# Designing a minibinder against dynein light chain

The binder covers a two-part surface on dynein light chain from Selaginella moellendorffii: an extended N-terminal segment and the helix beside it. The first strand of the 84-residue minibinder pairs with that segment, while the face of its sheet lies against the helix.

Target sequence: MSSSSSLSKLVRLKAADMGVTMQEHAFYCANQVLDAMDKLHCKRVAWTLKKEFDKAYGPAWHCIVGTSFGSYVTHSVGGFLYFSIGKVSVLLFQTAVELIEHH

Starting binder: MSMEEAIRKVLKKVSFEDVKGANAIVKELEDEEGNKYGFVINLENERIWAFTSKDAYNAKYYKVKIEEVDGKLKAEIEEELEEQ

Predicted complex (target, then binder):
Amino acid sequence: MSSSSSLSKLVRLKAADMGVTMQEHAFYCANQVLDAMDKLHCKRVAWTLKKEFDKAYGPAWHCIVGTSFGSYVTHSVGGFLYFSIGKVSVLLFQTAVELIEHH
Amino acid sequence: MSMEEAIRKVLKKVSFEDVKGANAIVKELEDEEGNKYGFVINLENERIWAFTSKDAYNAKYYKVKIEEVDGKLKAEIEEELEEQ
């Protein structure tokens, strides 16, 4: 029955300002794109997460993926997640497009 | 298979030592009919986000109790949670 089970990926949360359901969405999305690739393409992972989160939760999301990086960012309240999944670290955060204007 | 059966099946294959220090585990399985199930097992918040890949917006959430038994992770479903 090994065909009824796939690889597990371990998630380690490094920092979060994000609701639990959104975090779980990000973990799953990252898993799906990582599983779909033969070789690690960090930009592809970042692009996928950014696009999915823009679609699901509105713009503007930004994503950085790598095995080692430093970062320091400003983000919207509730829009920040920094985690590892498998061998990569993912930084996913939102800035307010609406900071420019309100209607 | 039922979502509860799928959850129990996926959790039988997780070793506690392999997940020590993790906040969550992402896992998938496929049943004999070709249905694909996805799970985010949230160890820190003791809940499981579960869905089929064909209908992800019908995800289900379960409150679980997670403990180690004989070097393996054991989870018991306590209740289904309302969607958020």

All structures and outcomes here are computed predictions, untested by experiment. Each variant adds substitutions to the baseline, the best binder so far.

## 1. Y61Q

Binder Y61, on the fourth strand, rests against target T21. Y61Q is predicted to be strongly unfavorable for binding. No reliable bound arrangement emerges, perhaps because flexible glutamine cannot replace the ring's broad packing surface.

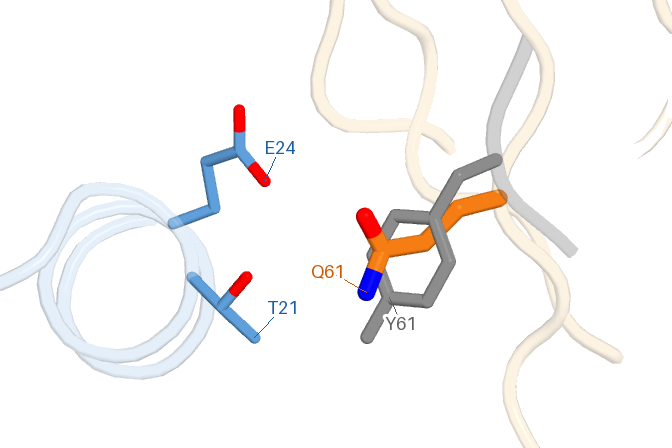
Y61Q beside target T21 and E24, with the old side chain gray, the new one orange and target residues blue. Here and below, any dashes link polar atoms that lie close in one sampled model; the text counts only contacts that most of the models share.

## 2. N23L+E44S

Binder N23 pairs with the backbone of target V11, touches R12 and L13, and hydrogen-bonds to the L13 backbone. Binder E44 grazes L13. N23L+E44S likely makes a far poorer binder than the baseline. Its placement is uncertain. Leucine's inability to form side-chain hydrogen bonds may matter, though E44S could contribute.

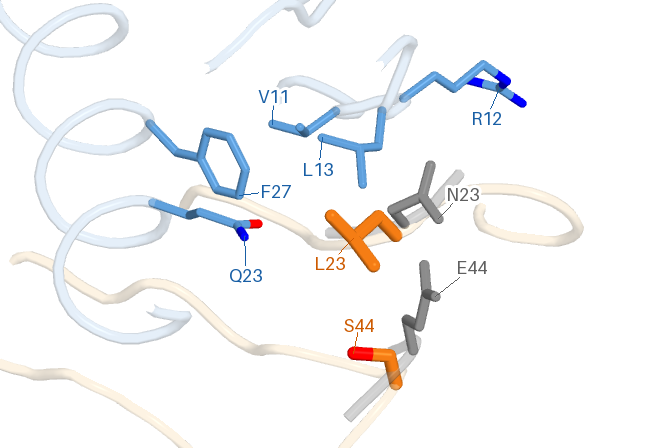
N23L+E44S with target V11, R12, L13, Q23 and F27.

## 3. K20Q+V26Q

Binder K20 makes a backbone hydrogen bond to target R12, while V26 pairs with target K9 and nestles against F27, Y28 and N31. With K20Q+V26Q, the binder's predicted grip is greatly loosened. No dependable complex results, plausibly because glutamine is too long and polar for the valine's largely hydrophobic site.

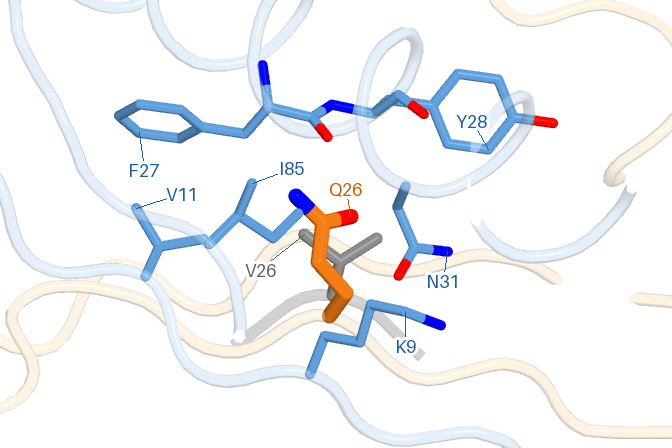
V26Q among target K9, V11, F27, Y28, N31 and I85.

## 4. D18L+E28Y

Binder D18 brushes target L10, and E28 hydrogen-bonds to target Q32 near the like-charged D35. When D18L+E28Y is modeled, the complex is severely destabilized. The binder has no clear placement, so the cause is uncertain, but removing the charge at position 28 does not suffice here.

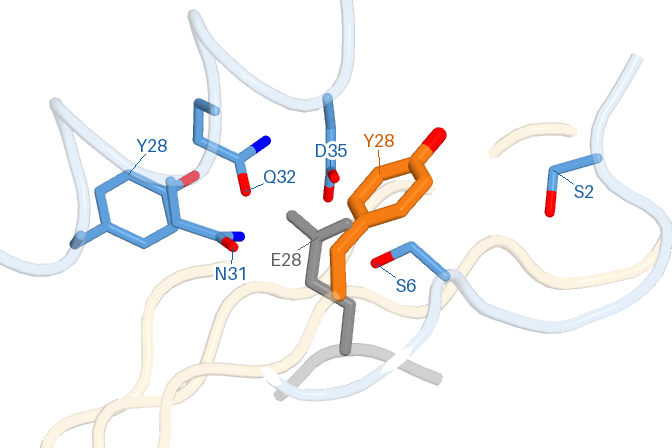
E28Y near target Y28, N31, Q32 and D35.

## 5. V19I+E28Y

Binder V19 lies against target L10, and E28 again starts out bonded to target Q32. V19I+E28Y is predicted to perform far worse than the baseline. Once more there is no trustworthy complex. The shared tyrosine is the suspect, possibly for its bulk, although it is never tested alone.

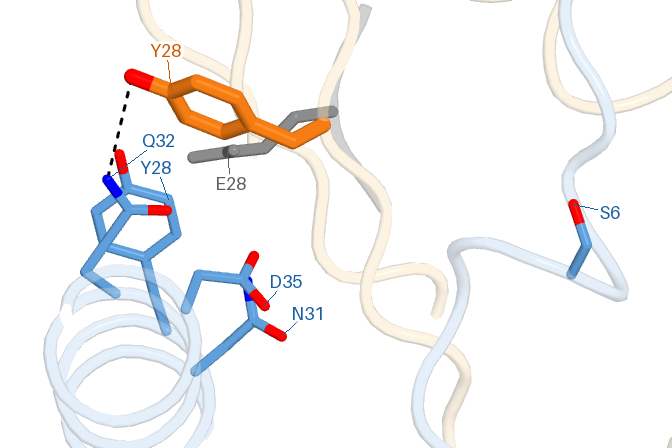
E28Y with target S6, Y28, N31, Q32 and D35.

## 6. K13T+R47E

Binder K13 skims target S5, whereas R47 hydrogen-bonds to target T21 and forms a salt bridge with E24. K13T+R47E is computed to be highly unfavorable for binding. The bound geometry is unresolved, but the charge reversal probably turns attraction to target E24 into repulsion.

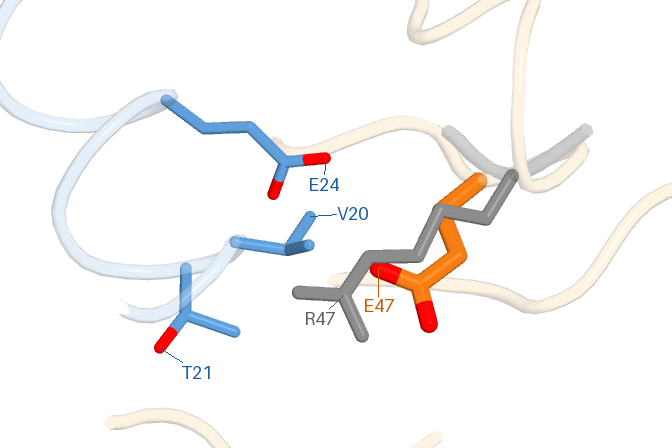
R47E beside target V20, T21 and E24.

## 7. E32D+F51L

Binder E32 touches target M1 from a loop, and F51 meets target Y28 from the third strand. E32D+F51L likely gives a better binder, and both substitutions enter the baseline. D32 has no lasting contact, L51 still meets target Y28, and binder R47 gains packing against target E24. An aromatic ring seems unnecessary at position 51, though neither substitution can be credited separately.

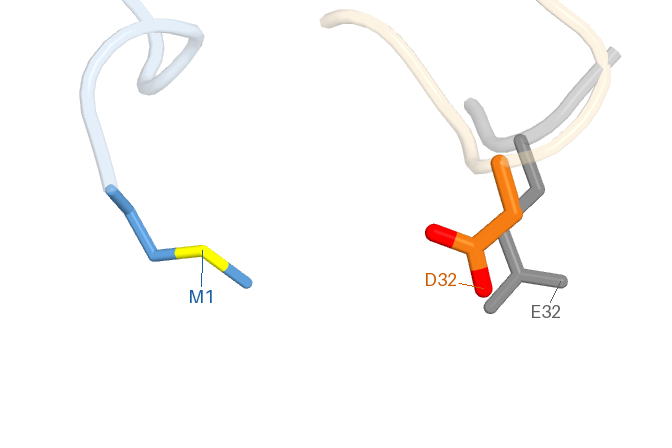
E32D near target M1.

## 8. A24L+K27R

Binder A24 pairs with target V11 and tucks against V11 and F27, while K27 touches target S8. The binder is altered by A24L+K27R, and its modeled grip loosens sharply. No convincing placement remains. Leucine may overfill the space occupied by alanine's methyl group, disturbing the strand pairing.

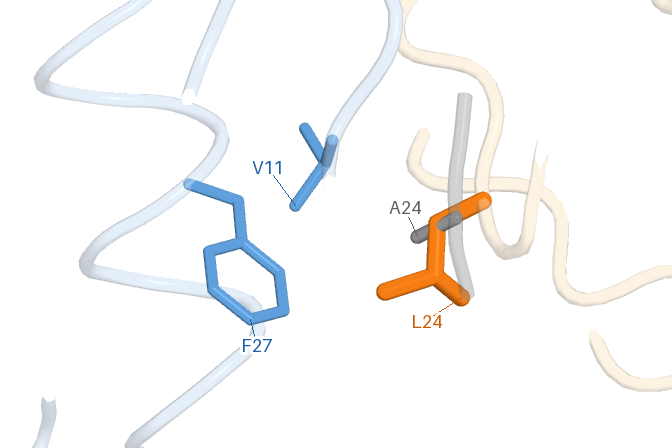
A24L beside target V11 and F27.

## 9. E28N

Binder E28 still hydrogen-bonds to target Q32, close to the acidic D35. When E28N is modeled, the complex is stabilized, and the substitution is kept. N28 hydrogen-bonds to target D35, and binder V10 and D18 gain backbone hydrogen bonds to target S8 and R12, respectively. The compact, neutral amide probably converts a repulsion into a useful contact.

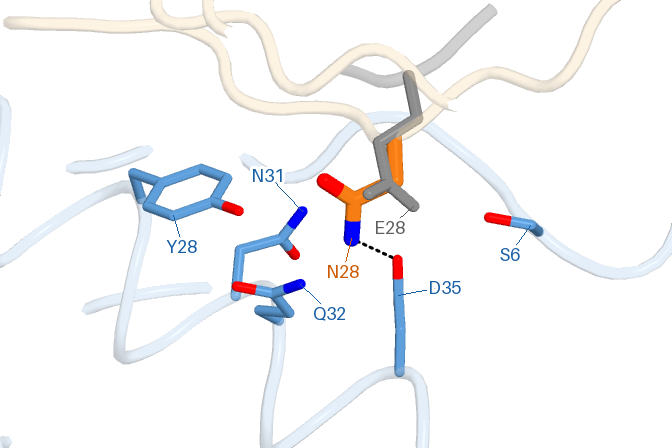
E28N with target S6, Y28, N31, Q32 and D35.

## 10. N42S

Binder N42, on the second strand, both presses against and hydrogen-bonds to target E24. The N42S variant performs far worse than the baseline in the prediction. Serine scarcely reaches E24, and the backbone bonds just gained disappear. It is probably too short to replace the amide.

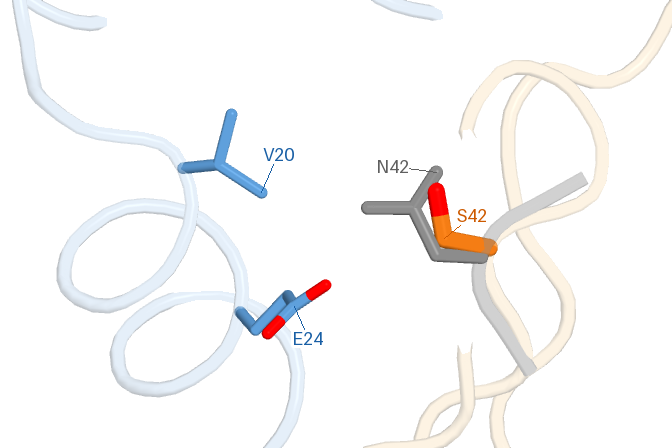
N42S near target V20 and E24.

## 11. F16K+W49M

Binder F16 is a loop residue without persistent target contact, and W49 covers target E24 and Y28. F16K+W49M is predicted to be favorable for binding, so both are carried forward. K16 makes no stable contact either, while M49 touches target E24, H25 and Y28. Flexible methionine may fit the helix better, though an indirect effect of K16 is possible.

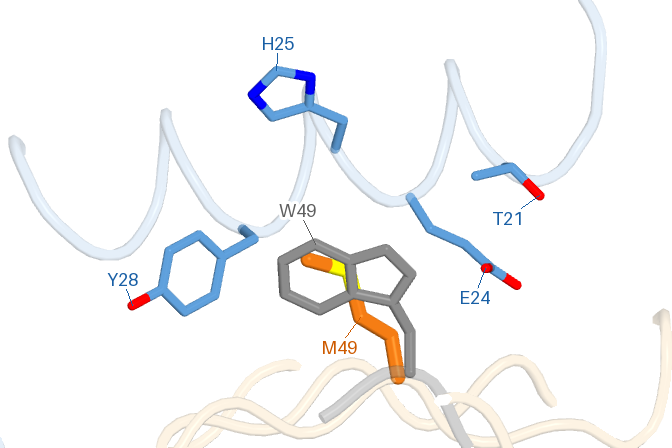
W49M against target T21, E24, H25 and Y28.

## 12. A22E+Q84V

Binder A22 sits against target L10, and the terminal Q84 grazes target T21. A22E+Q84V likely yields a poorer binder than the baseline. E22 keeps the L10 contact and adds a salt bridge to target R12, while V84 remains peripheral. However, binder V19 and K20 lose their contacts with target L10 and R12, which may outweigh the new bridge.

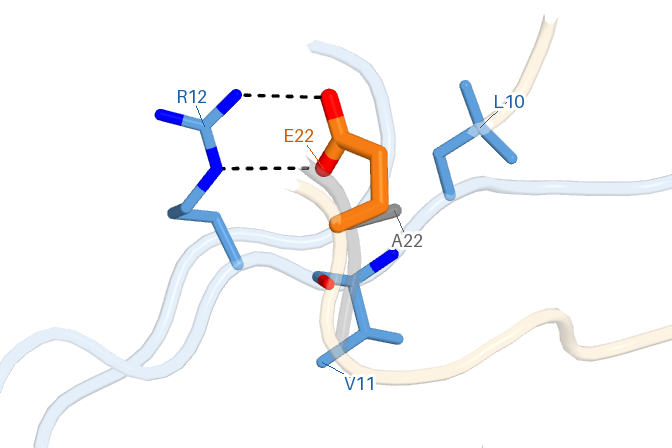
A22E with target L10, V11 and R12.

## 13. A24T+N28F

Binder A24 fits against target V11 and F27, and N28 now hydrogen-bonds to both target Q32 and D35. With A24T+N28F, the expected grip becomes much looser. T24 retains alanine's contacts. F28 pairs with the target S6 backbone and leans on Y28, N31 and Q32, but the amide's hydrogen bonds are gone. Binder V26 also loses packing, so either larger residue may be displacing the strand.

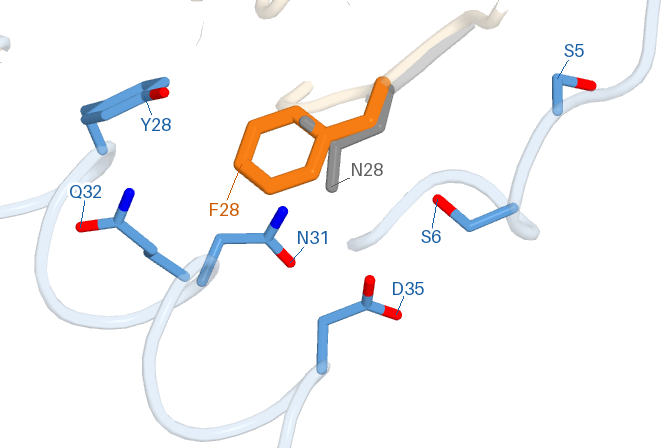
N28F among target S6, Y28, N31, Q32 and D35.

## 14. L51I+E83V

Binder L51 contacts target Y28, while E83 has no regular target partner. When L51I+E83V is modeled, the complex is stabilized, and both join the baseline. I51 retains the Y28 contact, V83 reaches target T21, and binder N28 and E30 gain backbone pairing with target S6 and S4. Isoleucine's preference for strands and valine's added packing could each help.

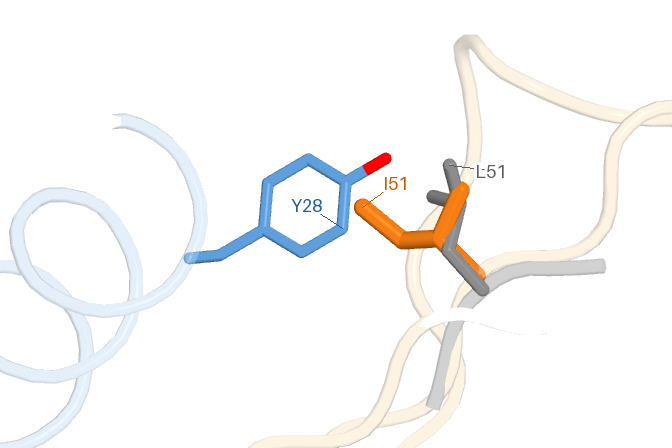
L51I beside target Y28.

## 15. A24W+E30Q

Binder A24 adjoins target V11 and F27, and E30 pairs with target S4. A24W+E30Q is predicted to perform far worse than the baseline. W24 adds contacts with target L13 and E24, including a hydrogen bond to E24. Yet Q30 loses its pairing, and binder D32 loses its baseline contacts with target S2 and S3. This fraying may cost more than tryptophan adds.

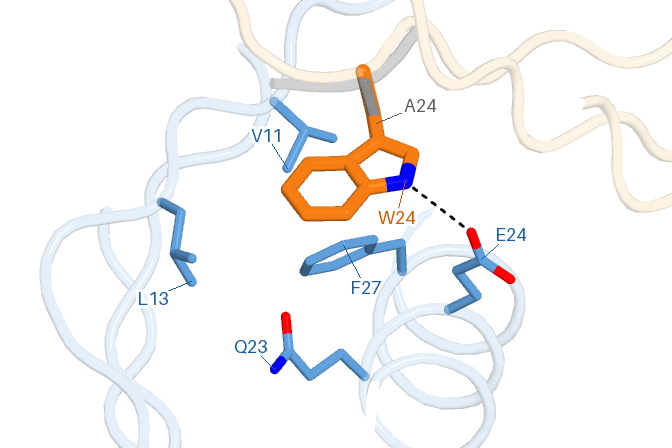
A24W among target V11, L13, Q23, E24 and F27.

## 16. D18N+V40N

Binder D18 lightly touches target L10, while V40 lies against target E24, F27 and Y28. D18N+V40N is computed to be very unfavorable for binding. N18 stays marginal, and N40 keeps only the E24 contact. Losing hydrophobic packing against the aromatic rings is the likely cause.

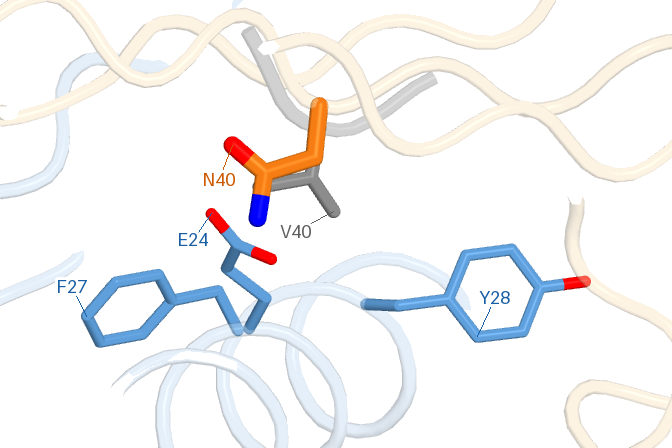
V40N with target E24, F27 and Y28.

## 17. E5D

Binder E5, in the first helix, has no sustained target contact. E5D likely leaves the binder on par with the baseline, and it is not adopted. D5 also makes no lasting contact, which presumably explains why shortening this acid matters little.

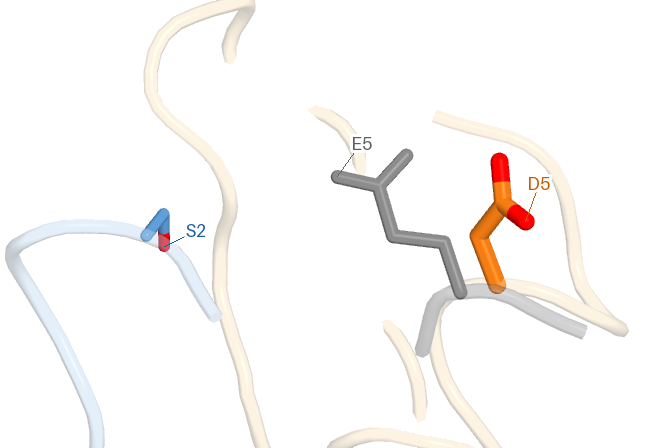
E5D with target S2.

## What the target wants

The best design comes from variant 14 and carries F16K+E28N+E32D+W49M+F51I+E83V. It is predicted to be far better than the starting binder, with a confidently modeled interface.

Final binder: MSMEEAIRKVLKKVSKEDVKGANAIVKNLEDDEGNKYGFVINLENERIMAITSKDAYNAKYYKVKIEEVDGKLKAEIEEELEVQ

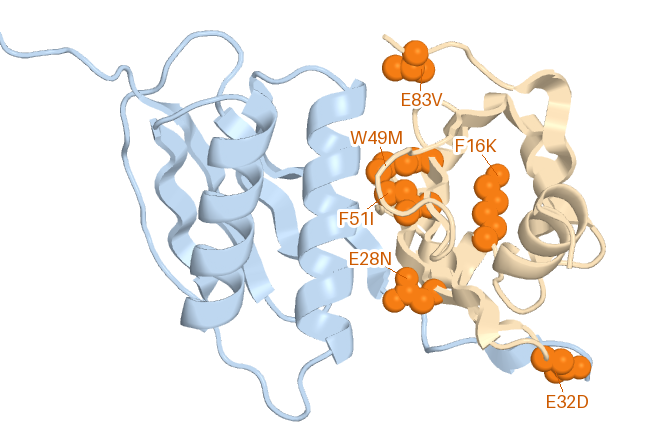
The final complex, with the target pale blue, the binder pale orange and side chains that differ from the start as orange spheres.

The predictions favor a first strand that pairs extensively with the target's N-terminal segment. On the binder, they favor asparagine at 23, small alanine at 24, hydrophobic valine at 26 and a neutral amide at 28, facing target Q32 and D35.

Against the target helix, the preferred binder offers N42 and positively charged R47 to target E24, aliphatic V40, M49 and I51 around target Y28, and Y61 and V83 over target T21. The evidence is cleanest for binder N28, N42 and Y61, whose positions are tested by single substitutions.

The predictions argue against bulk at binder position 24, aromatic rings at 28, polar residues at 26 or 40, and an acid at 47, although these lessons come from paired substitutions. A new contact appears to be a poor trade when existing packing or backbone pairing is lost with it.